User: How does a binder grip an exposed strand whose backbone offers hydrogen bonds while its side chains mix acidic and greasy surfaces? That is the problem on this target, a proteinase inhibitor I42 chagasin domain-containing protein from Cohnella.

Target: MKQRVESGAAKDSFPSFAVQDEIVLTAVQVQQVEPTDEIRIGIEIGWDNSGVWDMGELEIMLRKGGPDGEVVEWSLESCFASALTKLTYKAVGGERSQTFYLTVRSPHGRAVIRGPYWLKASVRDVR

Starting 78-residue minibinder: GIKRPNYKLWVVPFRNEDGSFTFIILLYNPDTGERYVFIFDSKEDKKETVELDDARLTMEYKDGNFHVRLHKIPKRRR

Structure prediction before any mutation:
């Protein structure tokens, strides 16, 4: 393991908030990436349907290079009443410095972020 | 980047008389005309995964919560 970085918030460390238009939850940066290195990004999001009798809806994106950057991982999710989303992105090589943004949206406003939410990156030589 | 799958996802919850839940999951791809209907009953913890052409659908009931995920995957090779 050459590098490990993380960003986010633990459950119960922040006031919960609803999601509508796309927002950035958090971001991480990895550095000194060599052509044979594997980058692994773990995503974790605790969220619910705001307690209503309907499904919660959450679209999740991992964006590279900026908050409006290239989407490199995507998920469209629904829950009743709550969910703990876990996703993993993997890539080999690329730019020596790379930044990743975790974004979410809920087009019908049926998602509340309760936590935790984490973006965890690791870099390792996979040879 | 990846191209987002062009699926529409609807999930309708129902409470059964015995207190369990039934979920109806509807998927529609307007580009291909593909349609899928799944029925998922919530009597015990279970997880089902369905492989589609360019996406994976996961349906999971655990600890009293139902979670549906549509995740982009590469198109299958011939």
């Amino acid at each position: 393991m050459k590098q490990r970085v993380e960003s986010g918030a633990a459950k119960d460390s922040f006031p919960s908030f609803a999601v509508q238009d796309e927002i950035v939850l958090t971001a991480v940066q990895v550095q000194q990436v060599e052509p044979t290195d594997e980058i692994r990004i773990g995503i974790e999001i605790g969220w619910d349907n705001s307690g209503v009798w309907d499904m919660g809806e959450l679209e999740i994106m991992l964006r590279k290079g900026g908050p409006d950057g290239e989407v490199v991982e995507w998920s469209l999710e629904s829950c009743f009443a709550s969910a703990l989303t876990k996703l993993t992105y993997k890539a080999v090589g690329g730019e020596r410095s790379q930044t990743f943004y975790l974004t979410v949206r809920s087009p019908h406003g049926r998602a509340v972020i309760r936590g935790p939410y984490w973006l965890k990156a690791s870099v390792r030589d996979v040879r | 980047g990846i191209k987002r799958p062009n699926y529409k996802l609807w999930v309708v919850p129902f409470r059964n008389e015995d207190g369990s839940f039934t979920f109806i999951i509807l998927l529609y791809n307007p580009d291909t005309g593909e349609r899928y209907v799944f029925i998922f009953d919530s009597k015990e913890d279970k997880k089902e995964t369905v492989e589609l052409d360019d996406a994976r659908l996961t349906m999971e009931y655990k600890d009293g919560n139902f979670h549906v995920r549509l995740h982009k995957i590469p198109k299958r090779r011939r």

Advisor: In the model, the binder pairs its sixth strand with target L76, S78 and F80, while its first two strands cover target M55 and F80. All structures and binding changes here are computed, with none confirmed by measurement. Each candidate is compared with the template, the best design so far.

User: Binder F23 rests against target M55 and F80. Does F to M at position 23 push affinity up or down?

Advisor: Far down, by prediction. No reliable bound arrangement emerges, which suggests that a flexible chain cannot replace a ring on this hydrophobic patch.

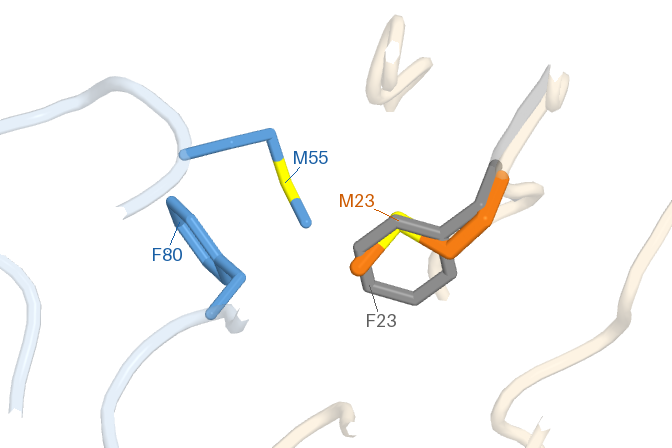
F to M at position 23, overlaid on the template's pose near target M55 and F80, with the old side chain gray, the new orange and target residues blue. Only one of the repeated predictions is pictured each time, with dashes for its possible hydrogen bonds; some don't hold up in repeat predictions, and the text doesn't count them.

User: Binder F66 pairs with the backbone of target F80. Binder R69 lies across target S75, E77 and L87 and hydrogen-bonds to the K86 backbone. Which way, if any, do F to Y at position 66 and R to Y at position 69 move binding?

Advisor: Steeply downward, as modelled. The complex is too uncertain to read, and neither change can be singled out.

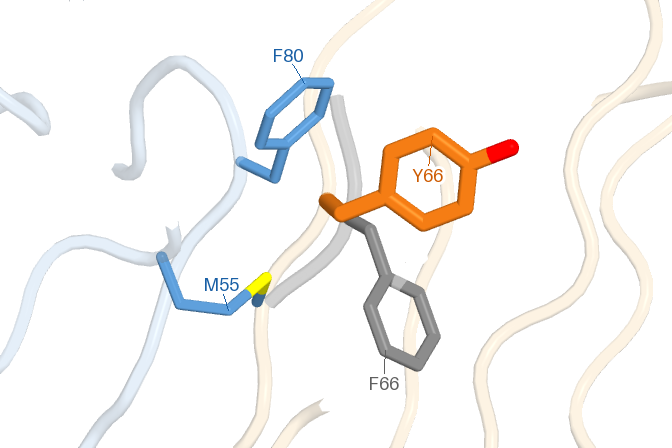
F to Y at position 66, overlaid on the template's pose near target M55 and F80.

User: Binder R4 forms a salt bridge with target E59 and touches W74, while binder V68 pairs with target S78. Are R to G at position 4 and V to H at position 68 a gain or a loss?

Advisor: A large predicted loss, without a dependable docking. Removing the charge pair or crowding the strand could be responsible.

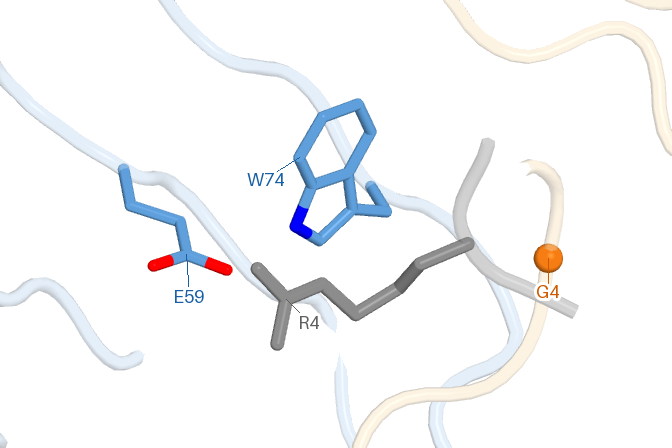
R to G at position 4, with target E59 and W74.

User: Binder N65 hydrogen-bonds to the backbones of target A81 and S82 and to the S82 side chain. With N to L at position 65, does binding suffer?

Advisor: Yes, predicted binding suffers badly, and the binder's placement becomes uncertain. Leucine cannot make the amide's hydrogen bonds, which probably secure this end of the strand.

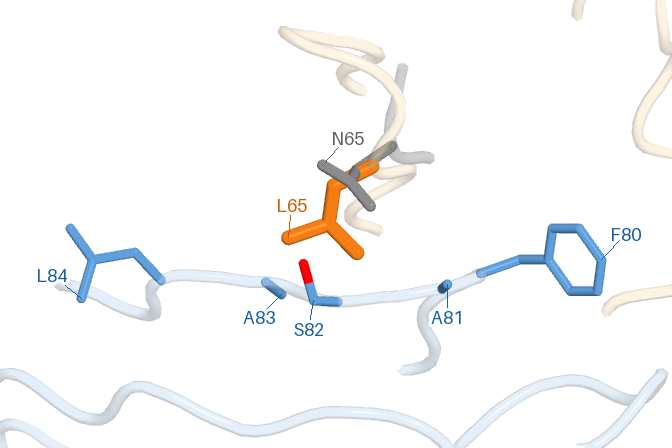
N to L at position 65, overlaid on the template's pose near target A81 and S82.

User: Does F to Y at position 66 alone, opposite target F80, push affinity up or down?

Advisor: Down, in the model. The backbone pairing survives, but binder P13 and R15 lose target F80 and W53, respectively. The added hydroxyl may disturb nearby packing.

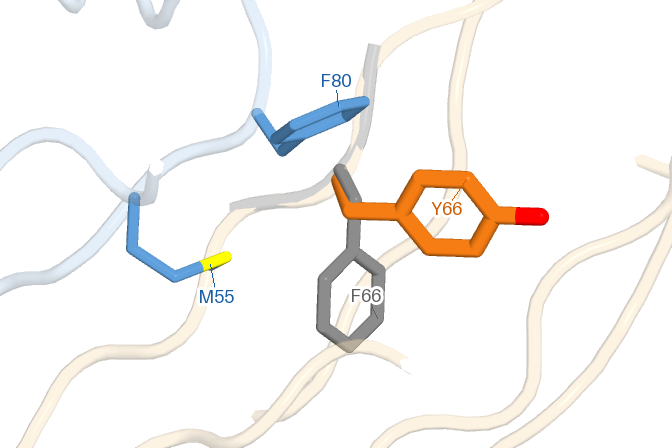
F to Y at position 66, with target M55 and F80.

User: Binder V11 touches target M55, and binder K72 only grazes target W74. Where do V to P at position 11 and K to Y at position 72 move binding?

Advisor: Upward, by prediction, so both enter the template. Binder P11 touches target M55 and S78, while binder Y72 lies against target W74 and pairs with its backbone. Binder I2 loses its hold on target V71 and E73. Longer strand pairing and added packing plausibly outweigh that, though the credit cannot be divided.

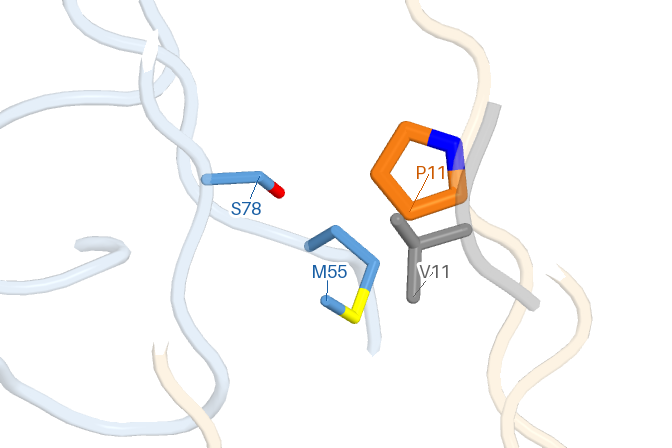
V to P at position 11, with target M55 and S78.

User: Is N to I at position 65, replacing the amide bonded to target A81 and S82, a gain or a loss?

Advisor: A computed loss. Isoleucine merely brushes target F80 and S82, again suggesting that hydrogen bonds matter more here than hydrophobic bulk.

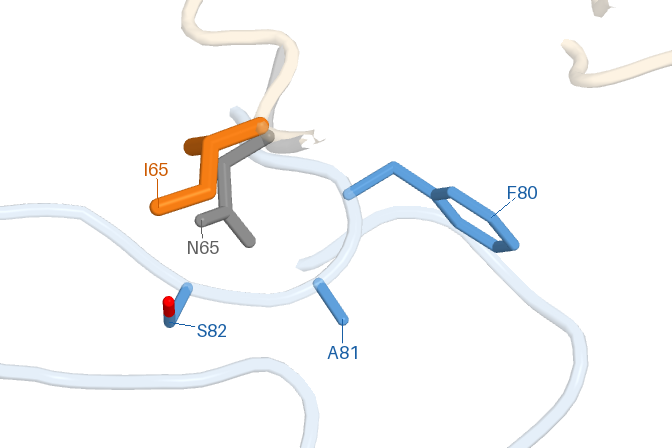
N to I at position 65, with target F80, A81 and S82.

User: Binder H67 hydrogen-bonds to target E77 and touches A83. With H to V at position 67, does binding suffer?

Advisor: No, it is predicted to hold about steady, and the template keeps H67. Valine retains target A83 but loses the E77 bond. Binder I2 regains its backbone bond with target V71, perhaps compensating.

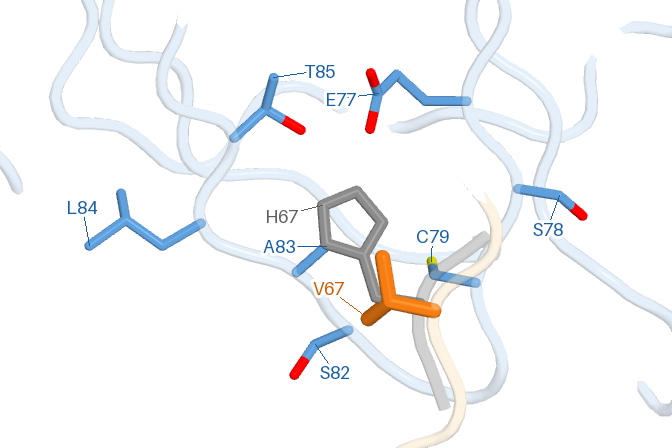
H to V at position 67, with target E77 and A83.

User: Binder H71 hydrogen-bonds to target E73 and nestles against E73 and L87. Does H to K at position 71 push affinity up or down?

Advisor: Down, as computed. Lysine makes a salt bridge with target E73 and keeps L87, but packing against E73 goes. A flexible charge pair may be worth less than a fitted ring.

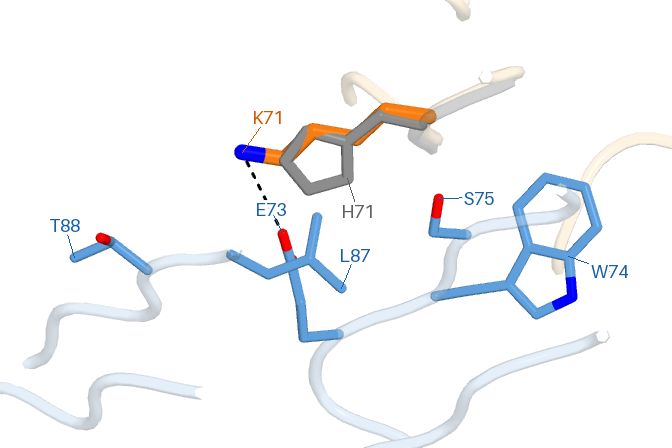
H to K at position 71, with target E73 and L87.

User: Binder H67 meets target E77 and A83, and binder V68 pairs with target S78. Which way do H to T at position 67 and V to A at position 68 move binding?

Advisor: Downward, in the prediction. Threonine touches target C79 and A83, and alanine keeps the pairing, but binder L9, F21 and F23 lose hydrophobic contacts. The smaller side chains may support the sheet less well.

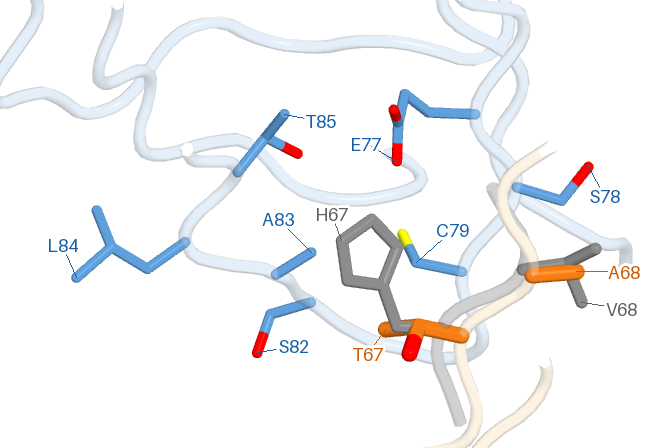
H to T at position 67 and V to A at position 68, with target E77, S78, C79 and A83.

User: Binder F23 still covers target M55 and F80. Is F to Y at position 23 a gain or a loss?

Advisor: A predicted gain, and it joins the template. Tyrosine keeps target M55 but leaves F80, while binder I2 regains target V71 and binder H67 settles against target E77. Keeping a ring may explain why it fares better than methionine, but the contacts do not show how the hydroxyl helps.

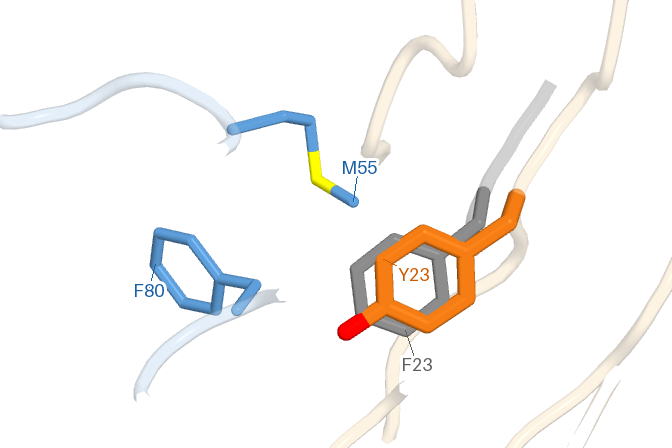
F to Y at position 23, with target M55 and F80.

User: Binder P5 touches target W74, and binder R69 spans target S75, E77, K86 and L87. With P to Y at position 5 and R to S at position 69, does binding suffer?

Advisor: Yes, severely, in the model. Tyrosine keeps target W74, and serine hydrogen-bonds to target S75 and E77 but misses K86 and L87. Lost reach is a plausible cause, though either change could contribute.

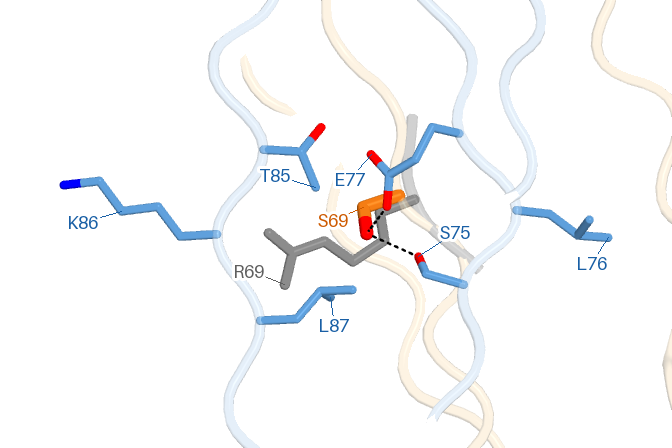
R to S at position 69, with target S75, E77, K86 and L87.

User: Does R to Y at position 69 alone, replacing that same spanning arginine, push affinity up or down?

Advisor: Far down, by prediction. Tyrosine touches only target E77. The site seems to favor a long, positive side chain that lies beside this acid and reaches the target K86 backbone.

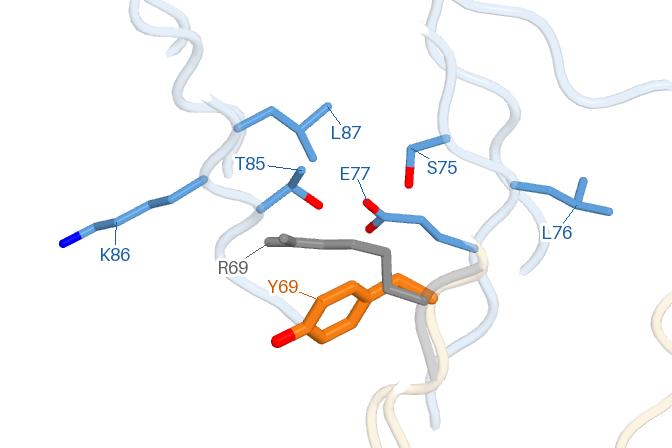
R to Y at position 69, with target S75, E77, K86 and L87.

User: On the current template, binder H71 still meets target E73 and L87. Where does H to K at position 71 move binding now?

Advisor: Sharply downward, as modelled. The salt bridge with target E73 forms again, and binder H67 loses its packing against target E77. Complementary charge apparently cannot replace histidine's shape.

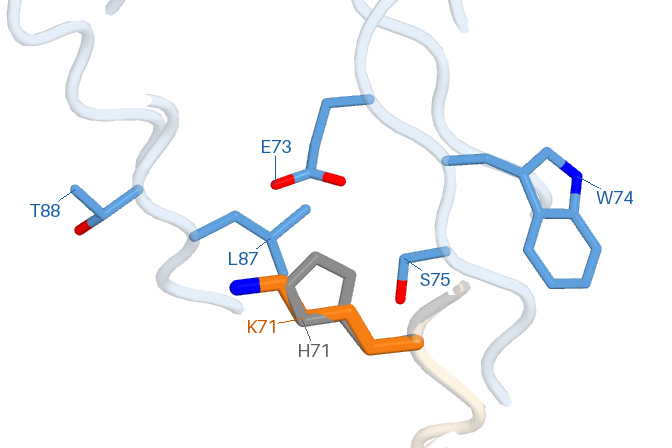
H to K at position 71, with target E73 and L87.

User: Binder H67 holds target E77 and A83, and binder Y72 pairs with target W74. Are H to V at position 67 and Y to K at position 72 a gain or a loss?

Advisor: A heavy predicted loss. Valine touches target A83 and lysine touches target W74, but the hydrogen bonds to E77 and the W74 backbone vanish. Either absence could matter.

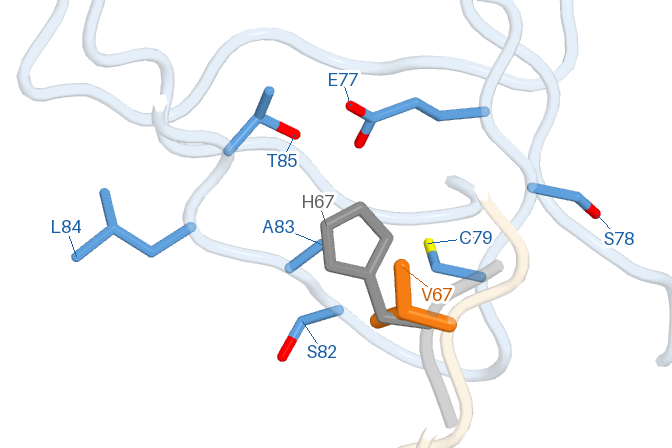
H to V at position 67, with target E77 and A83.

User: Binder N65 bonds to target A81 and S82, and binder V68 to target S78. With N to W at position 65 and V to N at position 68, does binding suffer?

Advisor: Yes, it is expected to suffer greatly, and no trustworthy complex emerges. A bulky ring replacing the amide and a polar group replacing valine could each unsettle the strand.

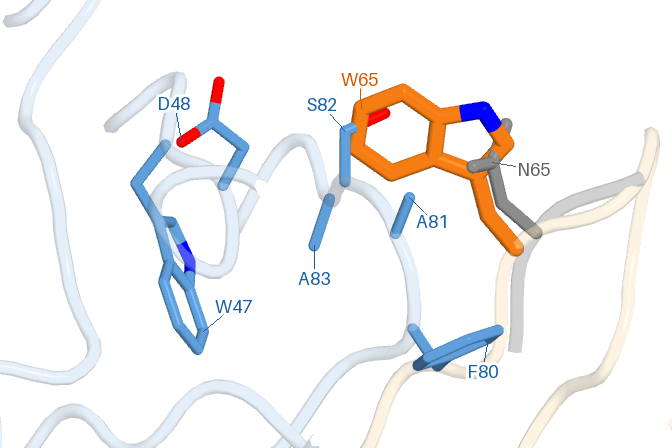
N to W at position 65, overlaid on the template's pose near target W47, A81 and S82.

User: Binder V68 meets target S78 through its backbone. Does V to T at position 68 push affinity up or down?

Advisor: Far down, as computed, although threonine keeps the pairing and adds hydrogen bonds to target S78. The contacts do not readily explain this. Perhaps taking the hydroxyl out of water costs more than those bonds repay.

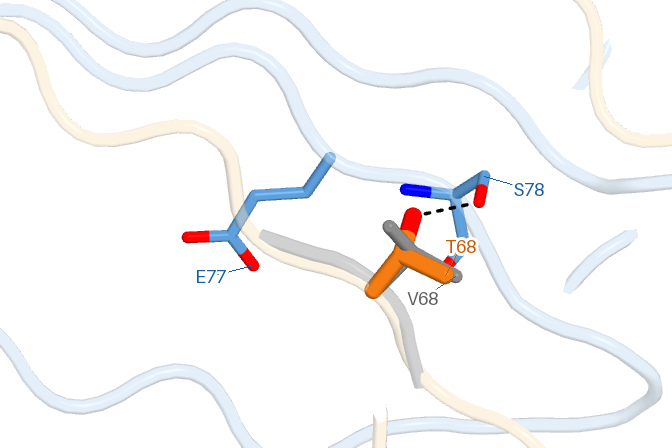
V to T at position 68, with target E77 and S78.

User: Binder H67 now both bonds to and leans on target E77, besides touching A83. Which way does H to V at position 67 alone move binding?

Advisor: Strongly downward, by prediction, with valine keeping only target A83. This change is neutral before binder Y23 arrives, so histidine's closer fit on this template may make it harder to replace.

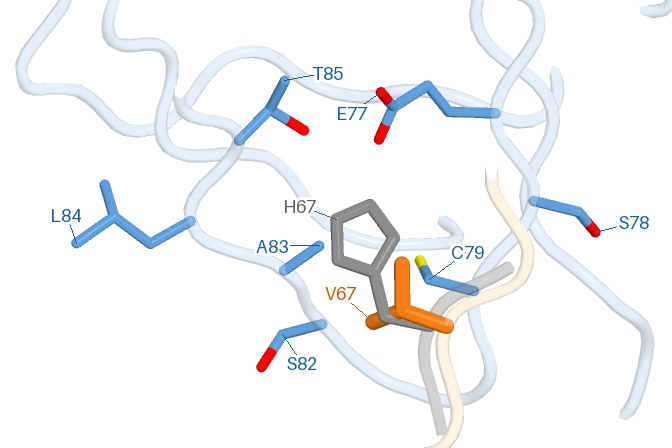
H to V at position 67, with target E77 and A83.

User: Binder F21, on the second strand, touches target F80. Is F to L at position 21 a gain or a loss?

Advisor: A predicted gain, and it enters the template. Leucine makes no lasting target contact, binder Y7 picks up target W74, and binder P13 leaves target M55. The binder may settle differently, but the contacts give no clear reason.

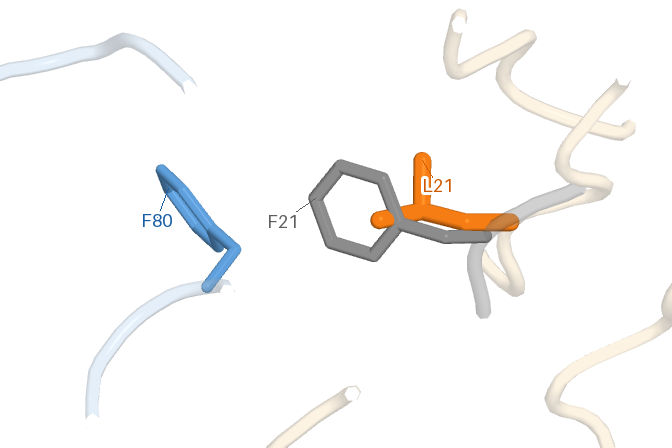
F to L at position 21, with target F80.

User: Which design is best overall?

Advisor: That candidate, predicted to bind far better than the start. It carries V to P at position 11, F to L at position 21, F to Y at position 23 and K to Y at position 72.

Final sequence: GIKRPNYKLWPVPFRNEDGSLTYIILLYNPDTGERYVFIFDSKEDKKETVELDDARLTMEYKDGNFHVRLHYIPKRRR

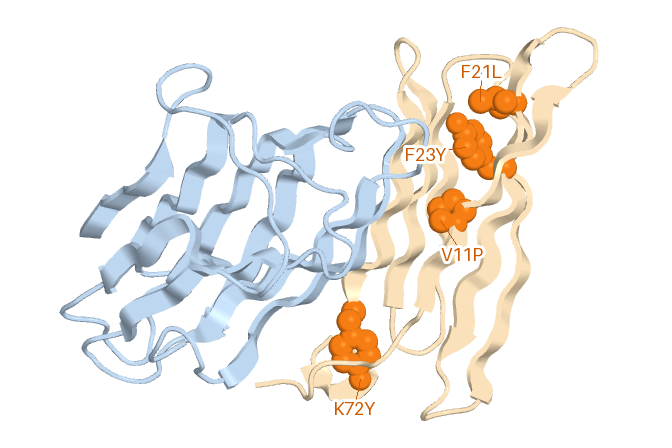
The whole final complex, with the target pale blue, the binder pale orange and side chains that differ from the start as orange spheres.

User: What does this target want from a binder?

Advisor: The predictions favor a strand whose positions 66, 68, 70 and 72 pair with target F80, S78, L76 and W74. Along it, they favor an amide at 65 for target A81 and S82, histidines at 67 and 71 for target E77 and E73, and arginine at 69 reaching the target K86 backbone, with nonpolar F66 and V68 in between. They also favor binder Y23 against target M55, the smaller leucine at 21, and binder P11 and Y72 as a pair.

They argue against hydrophobic replacements at 65, methionine at 23, added hydroxyls at 66 or 68, lysine at 71, and giving up binder R69 or, on the later template, H67. Even a new salt bridge or hydrogen bond can come with weaker predicted binding when it replaces a side chain that already fits.